Designing an antibody Fv against leucine-responsive regulatory protein

The starting design is an antibody Fv that sits against helices and loops of its target, the leucine-responsive regulatory protein from Alphaproteobacteria.

Target sequence: MDQLDRRIITALQHNARESTTKIAAKLGVARTTVHERIQRMEERGVIAGYSVVLSAPEDAPRVQVVVLLEVQQKETKRIIKRLETYPEVKLCLSINGEFDLLLSAEAPRIEDLDILVDELAKIPGVSRTNTSVVFGRRIDRN

Starting design: VH: QVQLVQSGAEVKKPGASVKVSCKAFGYTFTSYLIHWVRQAPGQGLEWVGWISPSSGETNYAQKFQGRVTMTRDTSISTAYMELSRLRSDDTAVYYCARRKSFSPGFDIWGQGTMVTVSS VL: DIQMTQSPSSVSASVGDRVTIACRASESIDKFLNWYQQRPGKAPQLLIYASSKLQSGVPSRFSGSGSGTDFTLTINSLQPEDFATYYCQQDFSLPFTFGGGTKLEIK

Numbering runs sequentially along each chain, not by an antibody scheme. All structures and binding outcomes here come from computation, and none is measured.

Heavy-chain L33, W50 and S101 gather around target P87, while heavy-chain E57 forms a salt bridge with target K90. The light-chain loops follow the target helix carrying R78, K81, R82 and T85. Heavy-chain R99 lies near target R82, bringing like charges together. This design is the first lead, and mutations carry forward only when a design replaces the current lead.

1. Problem: Heavy-chain F102, in CDR-H3, rests against target Y86 and I115. What does F to R at position 102 do? Solution: The design underperforms in silico, and the starting design stays. The arginine cannot be placed reliably, but a charged group is plausibly a poor substitute for a ring on this hydrophobic patch.

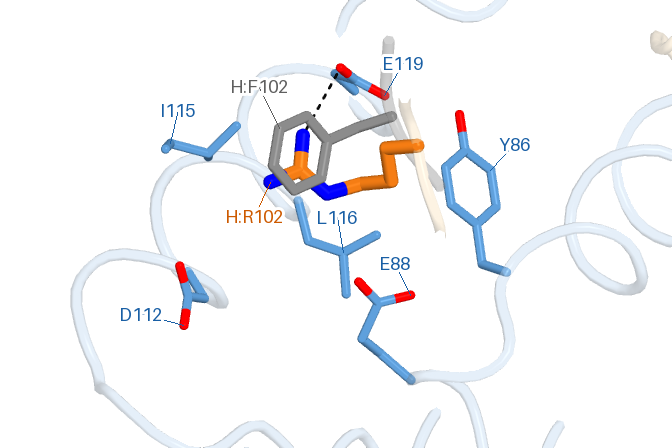
Heavy-chain F to R at position 102, with the old side chain gray, the new one orange and target residues, including Y86 and I115, blue. Only one of the repeated predictions is pictured each time, with dashes for its possible hydrogen bonds; the text counts only contacts that most of the models share.

2. Problem: Heavy-chain S52, in CDR-H2, has no consistent contact with the target. How does S to Y at position 52 fare? Solution: Predicted affinity rises, and this design becomes the current lead. The tyrosine lies against target P87 and E88, probably covering surface that serine is too short to reach. The gain comes even though heavy-chain K100 now sits near the like charge of target R109.

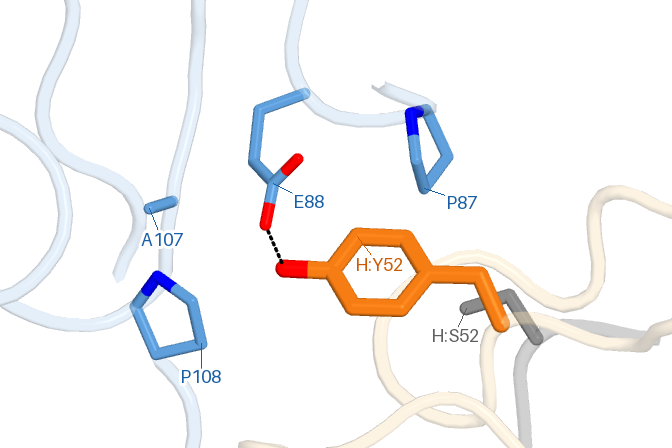
Heavy-chain S to Y at position 52, with target P87, E88, A107 and P108.

3. Problem: Heavy-chain L33 (CDR-H1) touches target P87, and light-chain D91 (CDR-L3) makes a backbone hydrogen bond to target R82. What follows from heavy-chain L to F at position 33 plus light-chain D to T at position 91? Solution: The pair is expected to hurt and is dropped. No dependable binding arrangement emerges, so contacts cannot show which mutation is responsible.

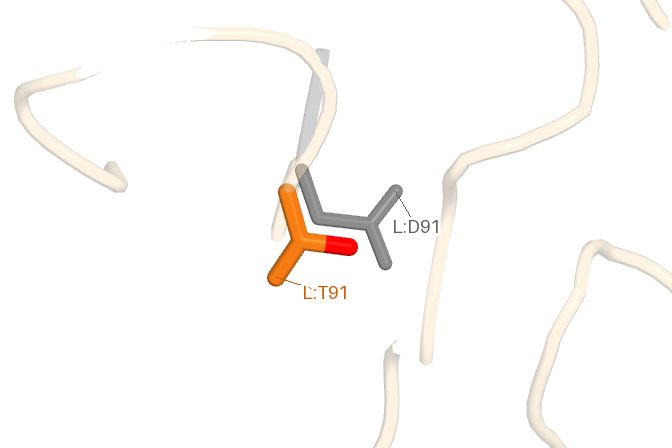
Light-chain D to T at position 91, with no target residue near enough to draw.

4. Problem: Heavy-chain S54 (CDR-H2) grazes target R62 and P108, while light-chain D30 (CDR-L1) forms a salt bridge with target R78 and touches target P124. What about heavy-chain S to D at position 54 with light-chain D to G at position 30? Solution: Predicted affinity falls, and the current lead stands. The new geometry is uncertain. Removing the salt bridge may contribute, but the two mutations cannot be judged separately.

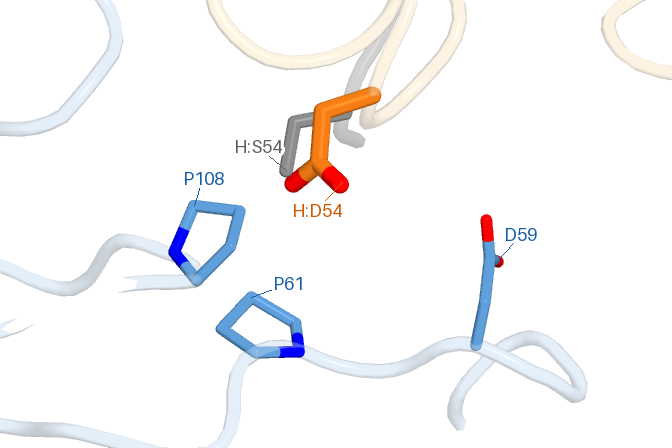
Heavy-chain S to D at position 54, with target D59, P61 and P108.

5. Problem: Light-chain F32, in CDR-L1, lies against target R82. What comes of F to Y at position 32? Solution: The modelled interface improves, and light-chain Y32 joins heavy-chain Y52 in the current lead. The ring still meets target R82, so no new contact explains the gain. Tyrosine may suit an arginine neighbor because it keeps the aromatic face and adds a polar edge.

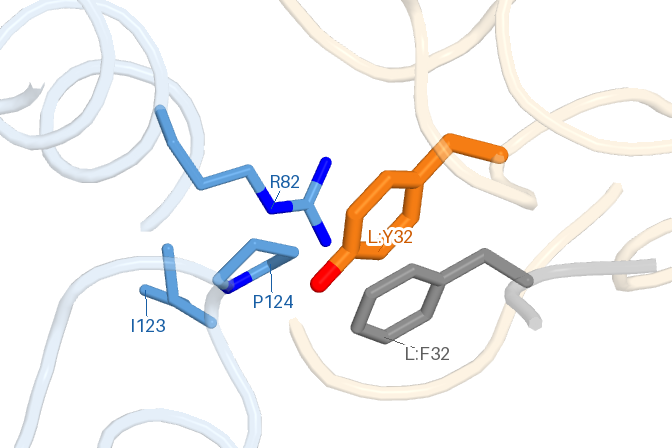
Light-chain F to Y at position 32, with target R82, I123 and P124.

6. Problem: Light-chain Y32 now rests on the positively charged target R82. What does Y to D at position 32 bring? Solution: Predicted affinity falls sharply, so tyrosine stays. The aspartate forms a salt bridge with target R82, but, among other shifts, light-chain D91 loses its backbone hydrogen bond to that arginine and light-chain D30 leaves target P124. A charge pair apparently cannot replace the ring's broad contact, perhaps because both charges must shed water to meet.

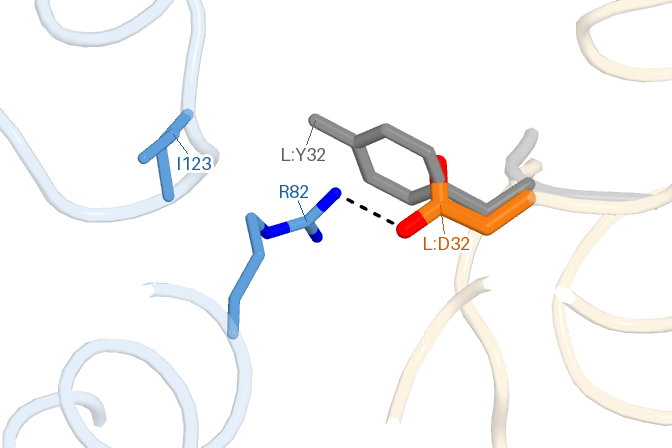
Light-chain Y to D at position 32, with target R82 and I123.

7. Problem: Light-chain F92, in CDR-L3, contacts target R78 and R82, with a backbone hydrogen bond to the latter. How does F to Q at position 92 compare? Solution: The design performs about equally in silico and is not adopted. Glutamine touches target R78 and hydrogen-bonds to its backbone, while heavy-chain R99 trades its closeness to target R82 for a bond to the backbone of target T85. These gains may offset the lost contacts.

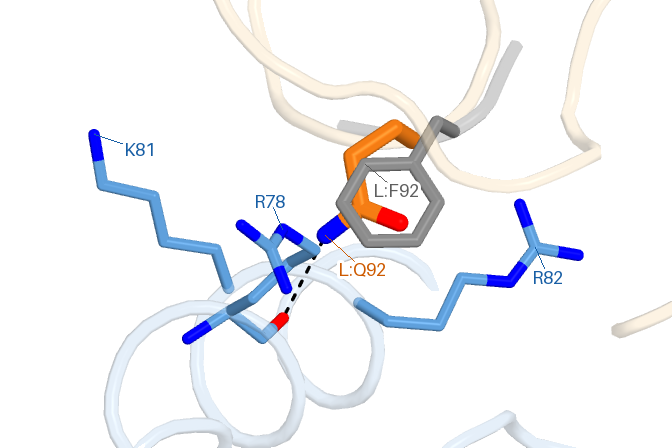
Light-chain F to Q at position 92, with target R78, K81 and R82.

8. Problem: Light-chain S28, in CDR-L1, makes a backbone hydrogen bond to target R78. What happens with S to E at position 28? Solution: Predicted affinity hardly moves, and serine remains. Glutamate keeps the bond and also leans on target R78, without forming a salt bridge. A backbone interaction probably depends little on which side chain is attached.

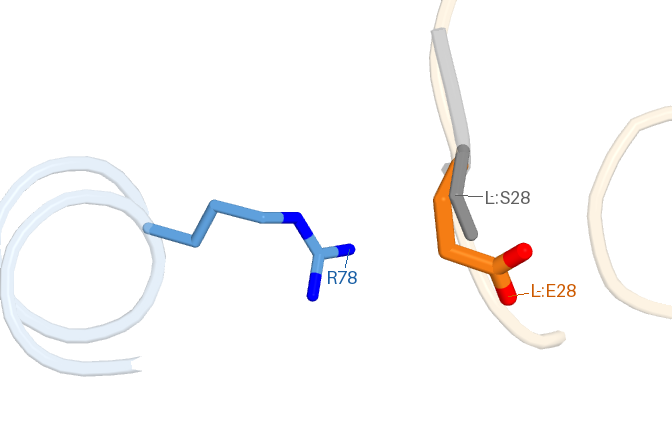
Light-chain S to E at position 28, with target R78.

9. Problem: In the current lead, light-chain D30 touches target P124. What is the effect of D to Q at position 30? Solution: The mutation is predicted to destabilize the complex greatly and is discarded. Glutamine still touches target P124, but light-chain F92 loses its contacts with target R82. Design 7 tolerates a similar loss, so this explanation is incomplete. A short, negative side chain may matter beside this positively charged helix.

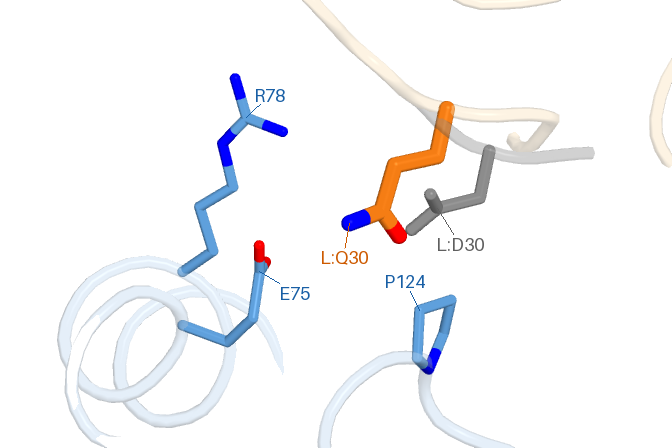
Light-chain D to Q at position 30, with target E75, R78 and P124.

10. Problem: Heavy-chain S101, in CDR-H3, sits against target Y86 and P87 and hydrogen-bonds to target E88. Where does S to K at position 101 take the design? Solution: It underperforms the current lead in silico. Lysine reaches target D112 and forms a salt bridge, but gives up serine's contacts. That close fit to the target loop seems worth more than the new charge pair.

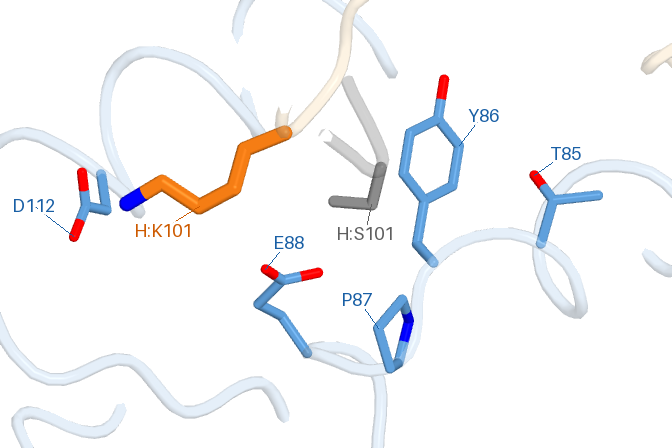
Heavy-chain S to K at position 101, with target Y86, P87, E88 and D112.

11. Problem: Heavy-chain S101 thus keeps its contacts with target Y86, P87 and E88. What about S to P at position 101? Solution: The modelled interface deteriorates, and serine is retained. Proline only brushes target E88. It has no hydroxyl for hydrogen bonding and restricts the backbone, either of which could account for the decline.

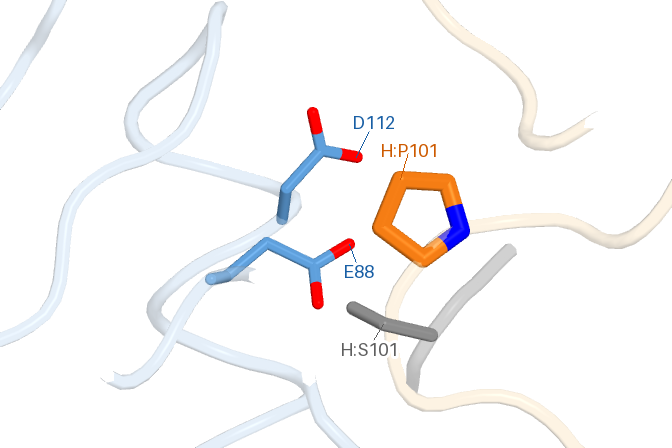
Heavy-chain S to P at position 101, with target E88 and D112 and the old binder overlaid on the new pose.

12. Problem: Heavy-chain S101 bonds to target E88, and light-chain F92 meets target R78 and R82. How does heavy-chain S to E at position 101 combine with light-chain F to Y at position 92? Solution: The combination is expected to hurt badly and is set aside. Neither new residue can be located with confidence. Repulsion between glutamate and target E88 is plausible, though the tyrosine's share is unknown.

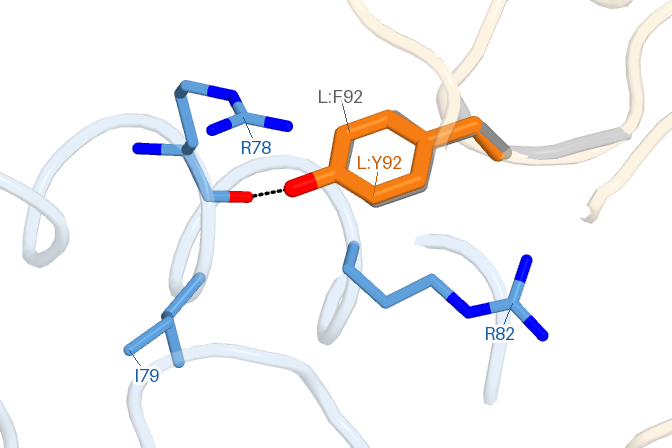
Light-chain F to Y at position 92, with target R78, I79 and R82.

13. Problem: Heavy-chain Y52 rests on target P87. What does Y to W at position 52 change? Solution: Predicted affinity stays about level, so the current lead keeps tyrosine. Tryptophan meets the same proline, suggesting that either aromatic face serves and extra ring area adds little.

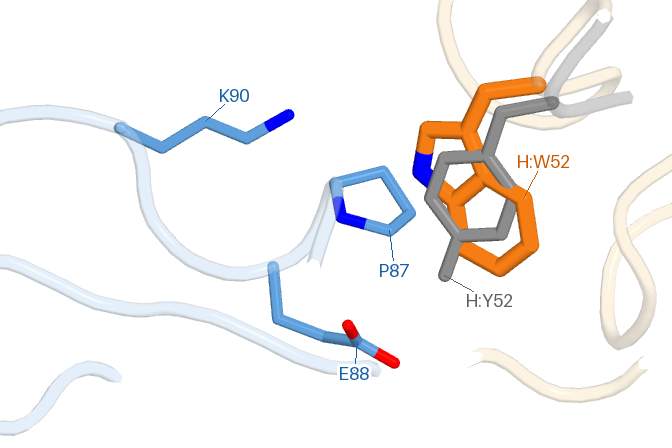
Heavy-chain Y to W at position 52, with target P87, E88 and K90.

14. Problem: Heavy-chain E57, in CDR-H2, forms a salt bridge with target K90. How does E to D at position 57 turn out? Solution: It is expected neither to help nor to hurt appreciably, and glutamate stays. Aspartate preserves the bridge, probably because the flexible lysine can accommodate a shorter partner.

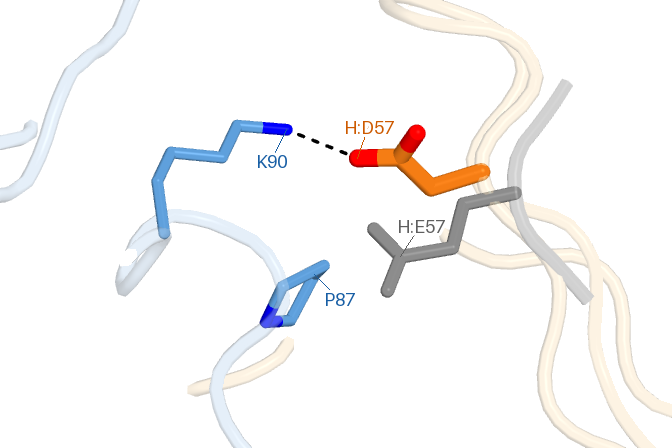
Heavy-chain E to D at position 57, with target P87 and K90.

15. Problem: Light-chain D91 makes a backbone hydrogen bond to target R82. What does D to T at position 91 do alone? Solution: The design roughly matches the current lead in silico without replacing it. Threonine keeps the backbone bond. This points toward heavy-chain F33 as the difficulty in design 3, although that design comes from an earlier lead.

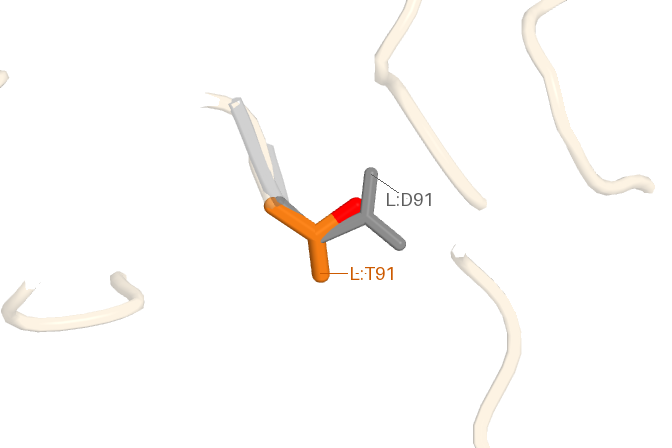
Light-chain D to T at position 91, with no target residue close enough to show.

16. Problem: Heavy-chain S101 contacts target Y86, P87 and E88, and light-chain S93 (CDR-L3) touches target K81. What results from heavy-chain S to F at position 101 with light-chain S to G at position 93? Solution: The pair is predicted to destabilize the complex and is not kept. The binder shifts, with phenylalanine against target E88 and P108 and glycine just skimming target K81 and T85. The lost hydrogen bond and the thinner helix contact could both contribute.

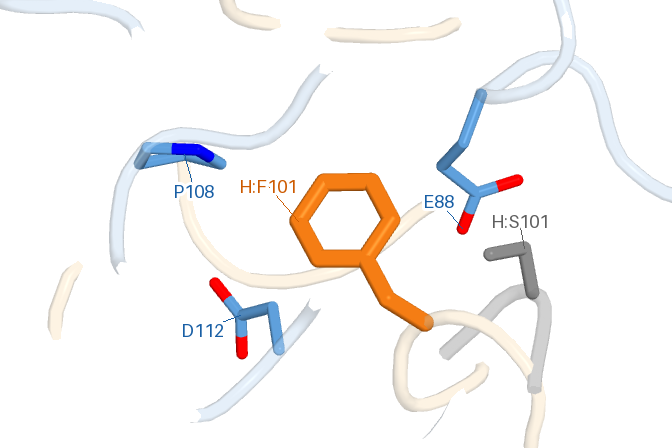
Heavy-chain S to F at position 101, with target E88, P108 and D112 and the old binder overlaid on the new pose.

17. Problem: In the current lead, heavy-chain S54 hydrogen-bonds to target R62, and light-chain S93 touches target K81. What follows from heavy-chain S to V at position 54 with light-chain S to L at position 93? Solution: The design outperforms the current lead in silico by a wide margin and replaces it. Valine makes a backbone hydrogen bond to target R62 and meets target P108, while leucine spans target K81 and R82. Heavy-chain F102 gains contact with target L116, light-chain E27 forms a salt bridge with target R78, and heavy-chain S101 leaves target P87. Added nonpolar contact probably helps, but neither mutation can take the credit alone.

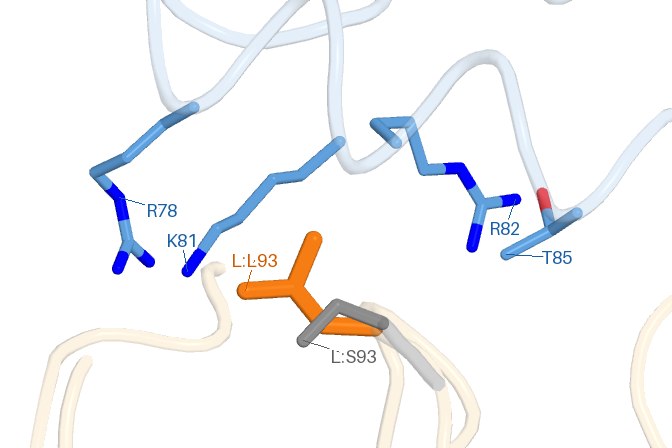
Light-chain S to L at position 93, with target R78, K81, R82 and T85.

Design 17 is the best overall. It carries heavy-chain Y52 and V54 with light-chain Y32 and L93, far outperforms the starting design in silico, and has a confidently predicted interface.

Final design: VH: QVQLVQSGAEVKKPGASVKVSCKAFGYTFTSYLIHWVRQAPGQGLEWVGWIYPVSGETNYAQKFQGRVTMTRDTSISTAYMELSRLRSDDTAVYYCARRKSFSPGFDIWGQGTMVTVSS VL: DIQMTQSPSSVSASVGDRVTIACRASESIDKYLNWYQQRPGKAPQLLIYASSKLQSGVPSRFSGSGSGTDFTLTINSLQPEDFATYYCQQDFLLPFTFGGGTKLEIK

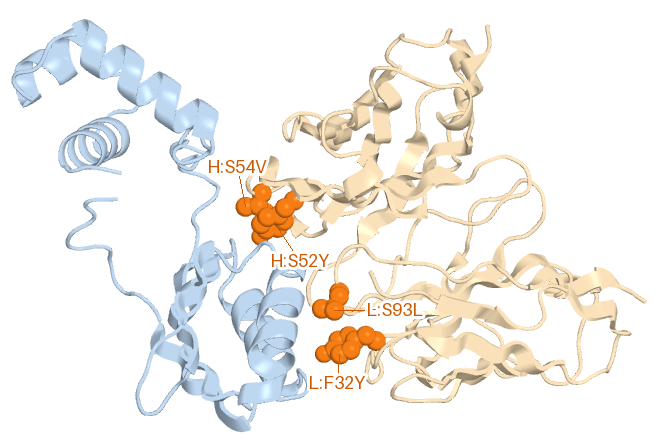
The whole final complex, with the target pale blue, the binder pale orange and side chains that differ from the start as orange spheres.

What does this target want from a binder? Around target P87 and E88, the predictions favor an aromatic ring at heavy-chain position 52, alongside heavy-chain L33 and W50, and a small hydrogen-bonding serine at heavy-chain position 101. They also favor the hydrophobic heavy-chain F102 against target I115 and L116, and accept either acid at heavy-chain position 57 opposite target K90.

Along the target helix, the predictions favor tyrosine at light-chain position 32 against target R82, with aspartate nearby at light-chain position 30. Nonpolar light-chain L93 and heavy-chain V54 are favored as a pair. Light-chain positions 28 and 91, which bond through the backbone, tolerate the single mutations tried, and light-chain position 92 accepts glutamine.

The predictions argue against replacing heavy-chain S101 or light-chain D30, and against trading the rings at heavy-chain position 102 and light-chain position 32 for charged side chains. On this surface, they favor adding close contact while keeping the existing fit over giving up that fit for a new salt bridge.